# Shaping a nanobody against a plasmid stabilization protein

A phenylalanine juts from a lysine-rich helix of our target, a plasmid stabilization protein from Bacteroidota. Around it lies a patch of greasy and charged side chains, which a 126-residue nanobody approaches mainly with its CDR2 and CDR3 loops.

Target: MARKIIWSNQAQQDRKEILKFWFIKTRSKAYSKILNQQFNYSIKLLQTHPYIGKSTNIEEIKIKIVRDYFLIYKFNEKELIIISLWDSRQDPIQLKELIS

Starting nanobody: QVQLVESGGGLVQPGGSLRLSCAASGSIFGRSANGWYRQAPGKQRELVAHIISRRYILYADSVKGRFTISRDNAKNTVYLQMNSLKPEDTAVYYCNESDIYVNPDSEDIEIAGESWGQGTQVTVSS

Every structure and every effect on binding here is computed, and none is measured. Each variant is compared with the working design, the best one so far. Substitutions are always in the nanobody, and numbering runs sequentially along each chain, with no antibody scheme.

## I111V

Problem: I111, in CDR3, rests against the target's F23. What does I111V do to affinity?

Solution: It leaves predicted affinity about the same. Valine still reaches F23, so the extra methyl seems dispensable, and the binder's D105 gains a salt bridge to the target's R15. We keep isoleucine.

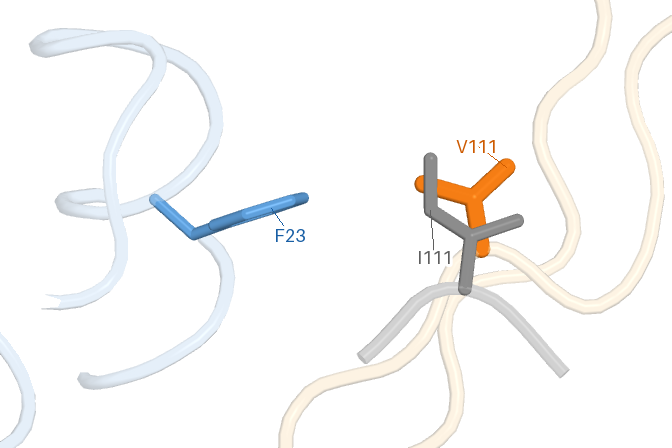
I111V beside the target's F23, with the old side chain gray, the new one orange and target residues blue. Here and below, any dashes link polar atoms that lie close in one sampled model; the text counts only contacts that most of the models share.

## A33V

Problem: A33, in CDR1, only grazes the target's I24. Is binding better after A33V?

Solution: Not better; it is predicted to be about unchanged. Valine packs against I24, but the binder's S53, L58 and I100 lose packing with the target's E17, I24 and K20, respectively. These may cancel out, and alanine stays.

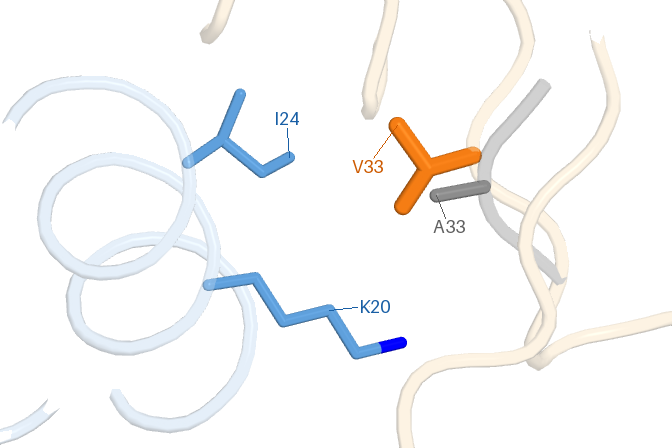
A33V with the target's K20 and I24.

## I111W

Problem: I111 touches the target's F23 with a compact side chain. Would I111W hurt the nanobody's grip?

Solution: No, modelled binding holds roughly steady. Tryptophan meets F23 while nearby contacts reshuffle: the binder's D99 gains a salt bridge to the target's K20, for example, and the binder's I109 trades F23 for K33. The loop seems to absorb the bulk without profit, so isoleucine remains.

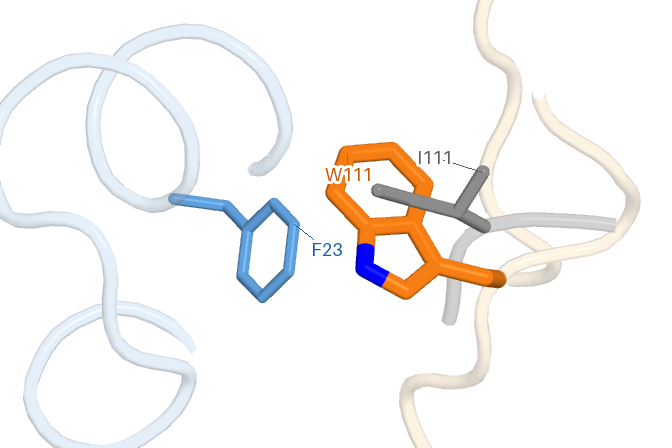
I111W next to the target's F23.

## V102T

Problem: V102, in CDR3, lies against the target's K16, L19 and K20. Is binding lost with V102T?

Solution: No, it is predicted to be largely preserved. Threonine, similar in shape but more polar, keeps only the K20 contact, which suggests the others contribute little. Valine stays.

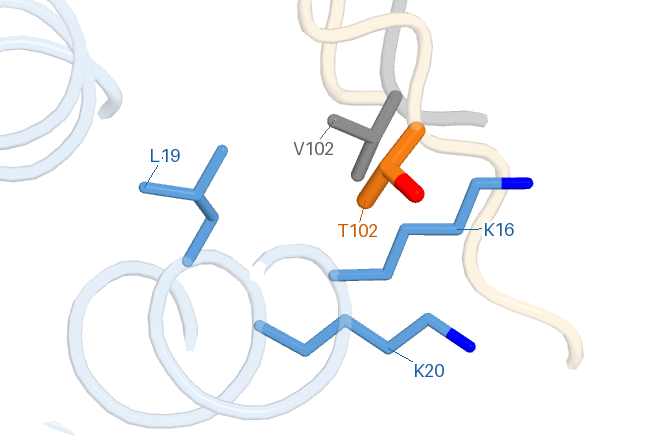
V102T with the target's K16, L19 and K20.

## D108Y

Problem: D108, in CDR3, has no consistent contact with the target. Would D108Y be a gain or a loss?

Solution: Neither, by the prediction. Tyrosine finds no steady partner either, and although the binder's D105 picks up a salt bridge to the target's R15, no clear benefit follows. We keep aspartate.

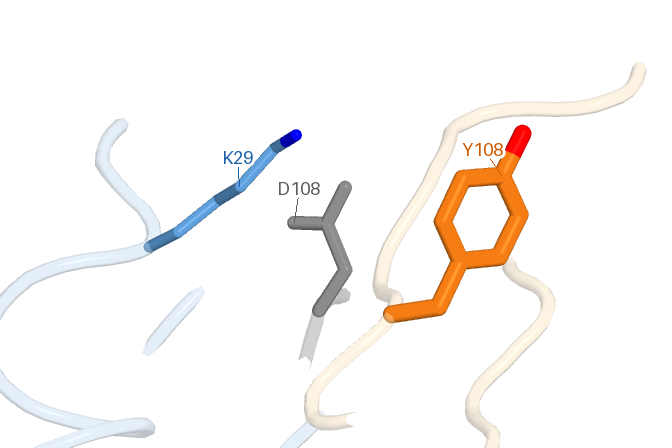
D108Y with the target's K29.

## H50W

Problem: H50, in CDR2, leans on the target's I24. What does H50W do to affinity?

Solution: Computed affinity hardly moves. Tryptophan also leans on I24, while the binder's S53 loses its packing against the target's E17. The larger ring apparently finds nothing more to cover, and histidine stays.

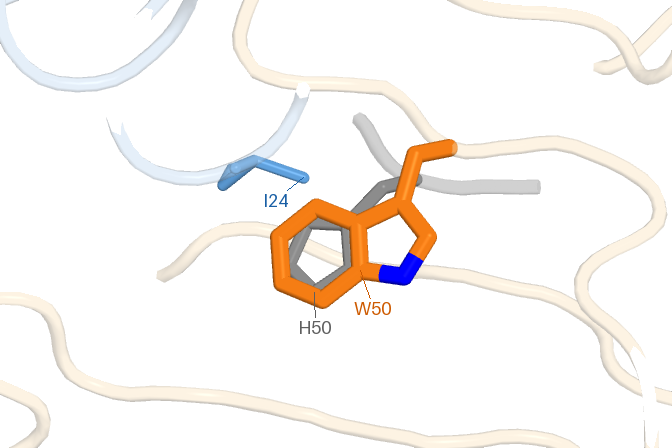
H50W beside the target's I24.

## E107N

Problem: E107, in CDR3, just brushes the target's K33. Is binding better after E107N?

Solution: Better, yes, in the prediction. Asparagine packs against K33 and hydrogen-bonds both to that residue's backbone and to the target's N36. A glutamate near a lysine looks attractive on paper, but the shorter amide can donate as well as accept hydrogen bonds, and probably fits this spot more closely. E107N joins the working design.

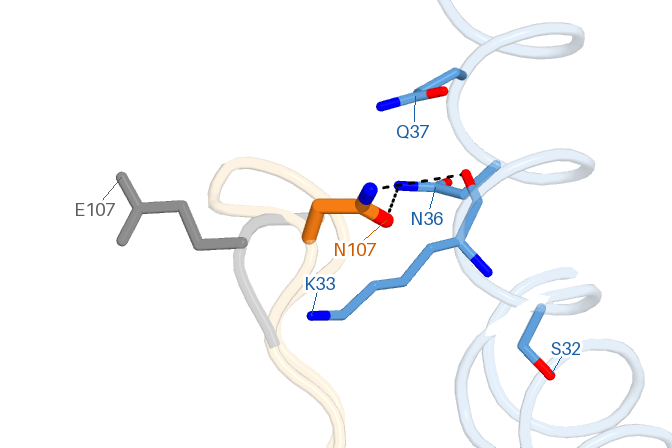
E107N with the target's S32, K33, N36 and Q37.

## P104V

Problem: P104, in CDR3, sits against the target's R15 and K16 and makes a backbone hydrogen bond to its N36. Would P104V hurt the grip?

Solution: No, it is predicted to improve it. Valine keeps the R15 contact and the N36 bond, though it lets go of K16. Along the loop, the binder's D108 gains a salt bridge to the target's K29, I109 trades the target's S32 for K20, and V102 leaves the target's L19.

Proline's ring restricts the backbone, so removing it may let CDR3 settle more favorably. The working design now carries E107N+P104V.

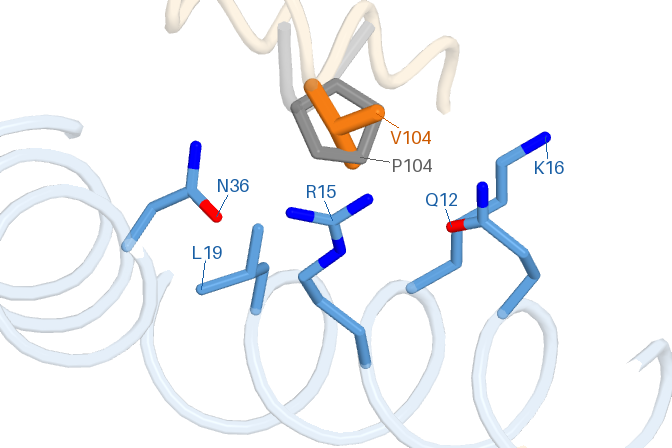
P104V with the target's Q12, R15, K16, L19 and N36.

## I57T

Problem: I57, in CDR2, makes only glancing contact with the target's F21. Is binding lost with I57T?

Solution: No, modelled binding is about the same. Threonine is equally peripheral, so the added polarity probably matters little. Isoleucine stays.

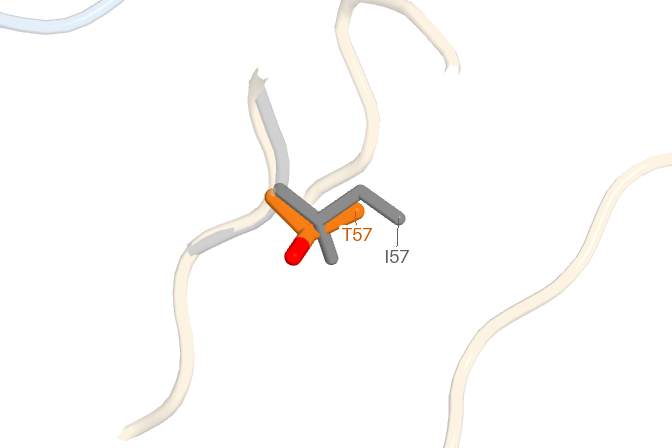
I57T, with no target residue near enough to draw.

## I111L

Problem: I111 still rests on the target's F23 in the working design. Would I111L be a gain or a loss?

Solution: Neither is predicted. Leucine keeps the F23 contact. The binder's R31 gains a backbone hydrogen bond to the target's K20, but D108 loses its salt bridge, and I109 moves from the target's K20 and K29 to S32. The exchange looks roughly even, and we keep isoleucine.

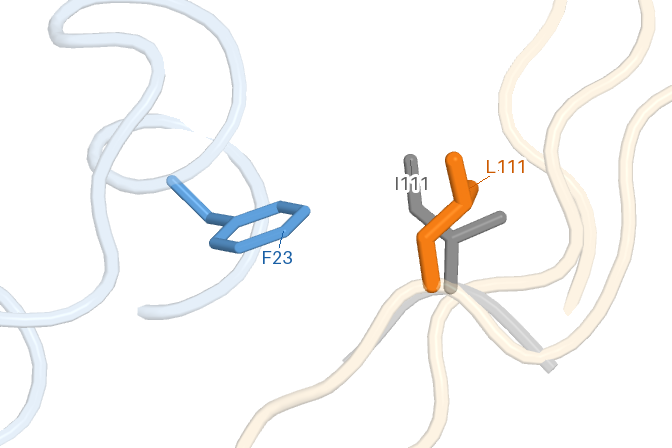
I111L beside the target's F23.

## I109L

Problem: I109, in CDR3, nestles among the target's L19, K20, F23 and K29. What does I109L do to affinity?

Solution: It lowers predicted affinity. Leucine retains L19 and F23, adds S32 and makes a backbone hydrogen bond to K29, but stops packing against K20 and K29. Isoleucine branches closer to the backbone, a shape that may fit better between these lysines. It stays.

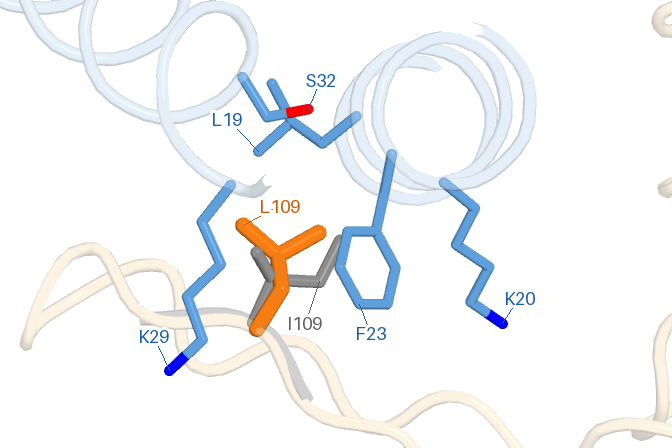
I109L with the target's L19, K20, F23, K29 and S32.

## I28D

Problem: I28, in CDR1, has no lasting contact with the target. Is binding better after I28D?

Solution: Not better; the prediction is about level. Aspartate makes no steady contact either, and is probably too far from the target's lysines for its charge to help. The working design is unchanged.

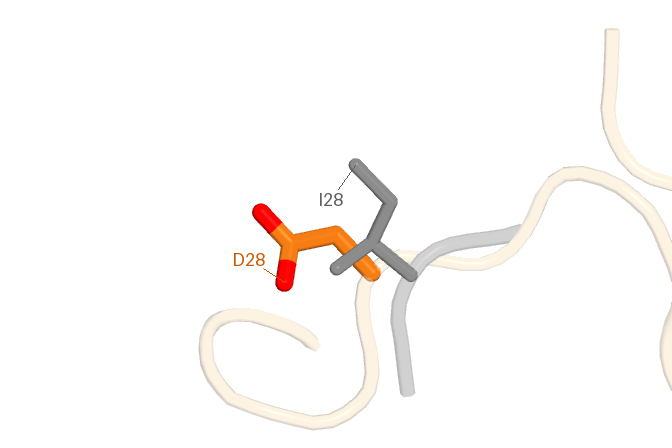
I28D, with no target residue close enough to show.

## I57L

Problem: I57 sits at the fringe of the interface, skimming the target's F21. Would I57L hurt the grip?

Solution: No, binding is expected to hold steady. Leucine skims F21 just as lightly as isoleucine and threonine do, suggesting a tolerant position. We keep isoleucine.

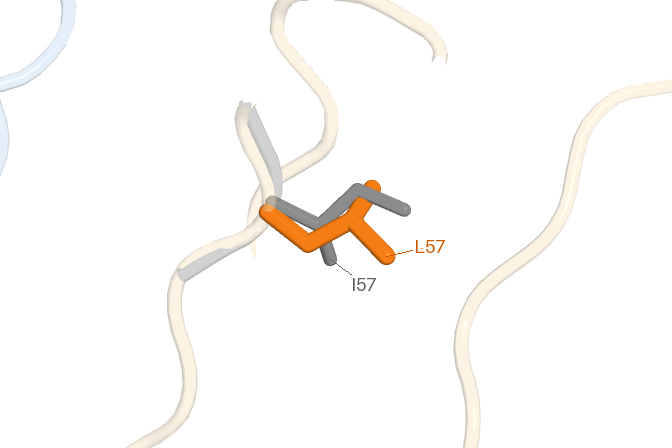
I57L, with no target residue within drawing range.

## I111F

Problem: I111 offers the target's F23 an aliphatic partner. Is binding lost with the aromatic substitution I111F?

Solution: Yes, predicted binding declines. Phenylalanine still touches F23. The binder's I109 loses the target's K20, while V102 regains the target's L19 and D108 gains a salt bridge to its K33.

These contacts don't explain the drop: I111L also costs the K20 contact without harm, and the larger tryptophan is tolerated, albeit in the starting design. Isoleucine stays.

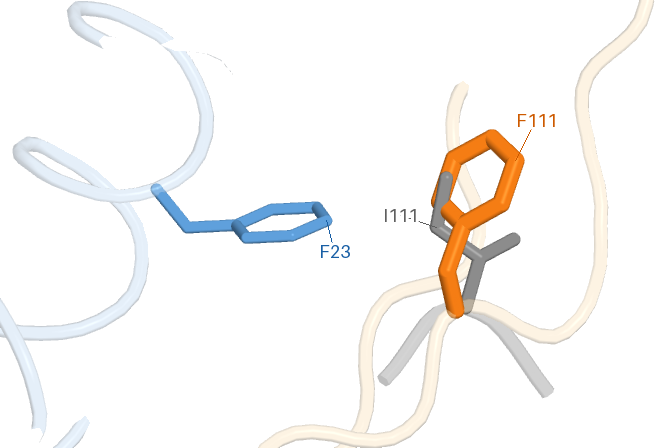
I111F against the target's F23.

## I100L

Problem: I100, in CDR3, packs against the target's K20, F23 and I24. Would I100L be a gain or a loss?

Solution: A predicted loss. Leucine touches the same residues, so the contacts give no explanation. Isoleucine's branching may fit more snugly or steady the loop, and we keep it.

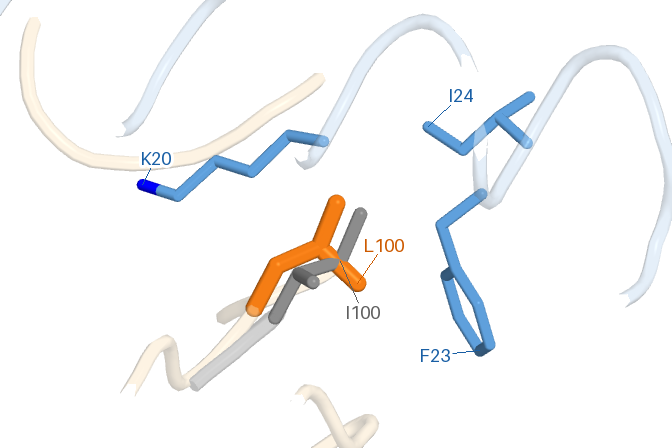
I100L with the target's K20, F23 and I24.

## Y56I

Problem: Y56, in CDR2, lies across the target's E17, I18 and F21. What does Y56I do to affinity?

Solution: It lowers computed affinity. Isoleucine keeps E17 and F21 but misses I18, and the neighboring R55 loses its packing on the target's W86 and its backbone hydrogen bond to Q90. In CDR3, V102 regains the target's L19 and I109 loses K20. Tyrosine's broad ring probably both covers this patch and helps position R55, so it stays.

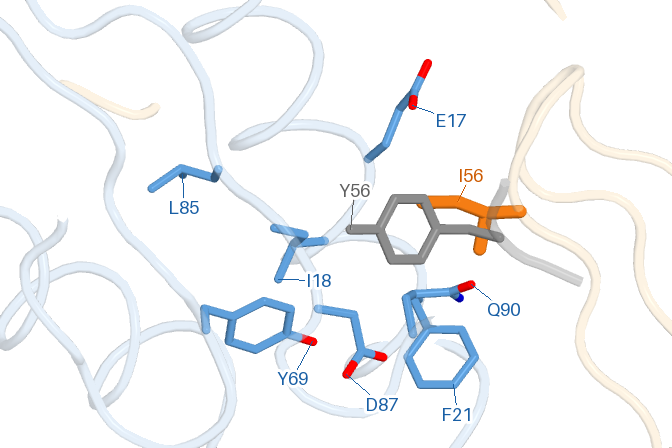
Y56I with the target's E17, I18, F21, Y69, L85, D87 and Q90.

## The resulting design

The best design overall is E107N+P104V. It is predicted to bind far better than the starting nanobody, with moderate confidence in the modelled interface.

Final nanobody: QVQLVESGGGLVQPGGSLRLSCAASGSIFGRSANGWYRQAPGKQRELVAHIISRRYILYADSVKGRFTISRDNAKNTVYLQMNSLKPEDTAVYYCNESDIYVNVDSNDIEIAGESWGQGTQVTVSS

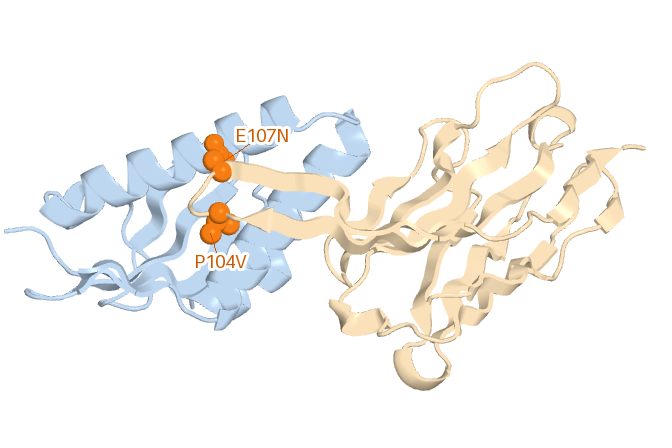
The final complex, with the target pale blue, the nanobody pale orange and the substituted side chains as orange spheres.

## What this target wants

The predictions favor close hydrophobic packing around the target's K20, F21, F23 and I24. In CDR3, that means isoleucine at 100 and 109, where even leucine does worse. In CDR2, it means keeping the ring of Y56 over the target's E17, I18 and F21. The binder's I52 and L58 add packing, S53 hydrogen-bonds to the target's E17, and R55 pairs with its D14, though none of these positions is tested here.

Toward the tip of CDR3, the predictions favor valine over proline at 104 and a short, neutral amide at 107 that can bond to the target's K33 backbone and N36. With both in place, the binder's D108 pairs with the target's K29.

Position 111 accepts several hydrophobic side chains, but phenylalanine is one to avoid. Extra bulk at 33 or 50 brings no predicted benefit, and neither do the substitutions tried at 28 and 57, which lie at or beyond the edge of the interface.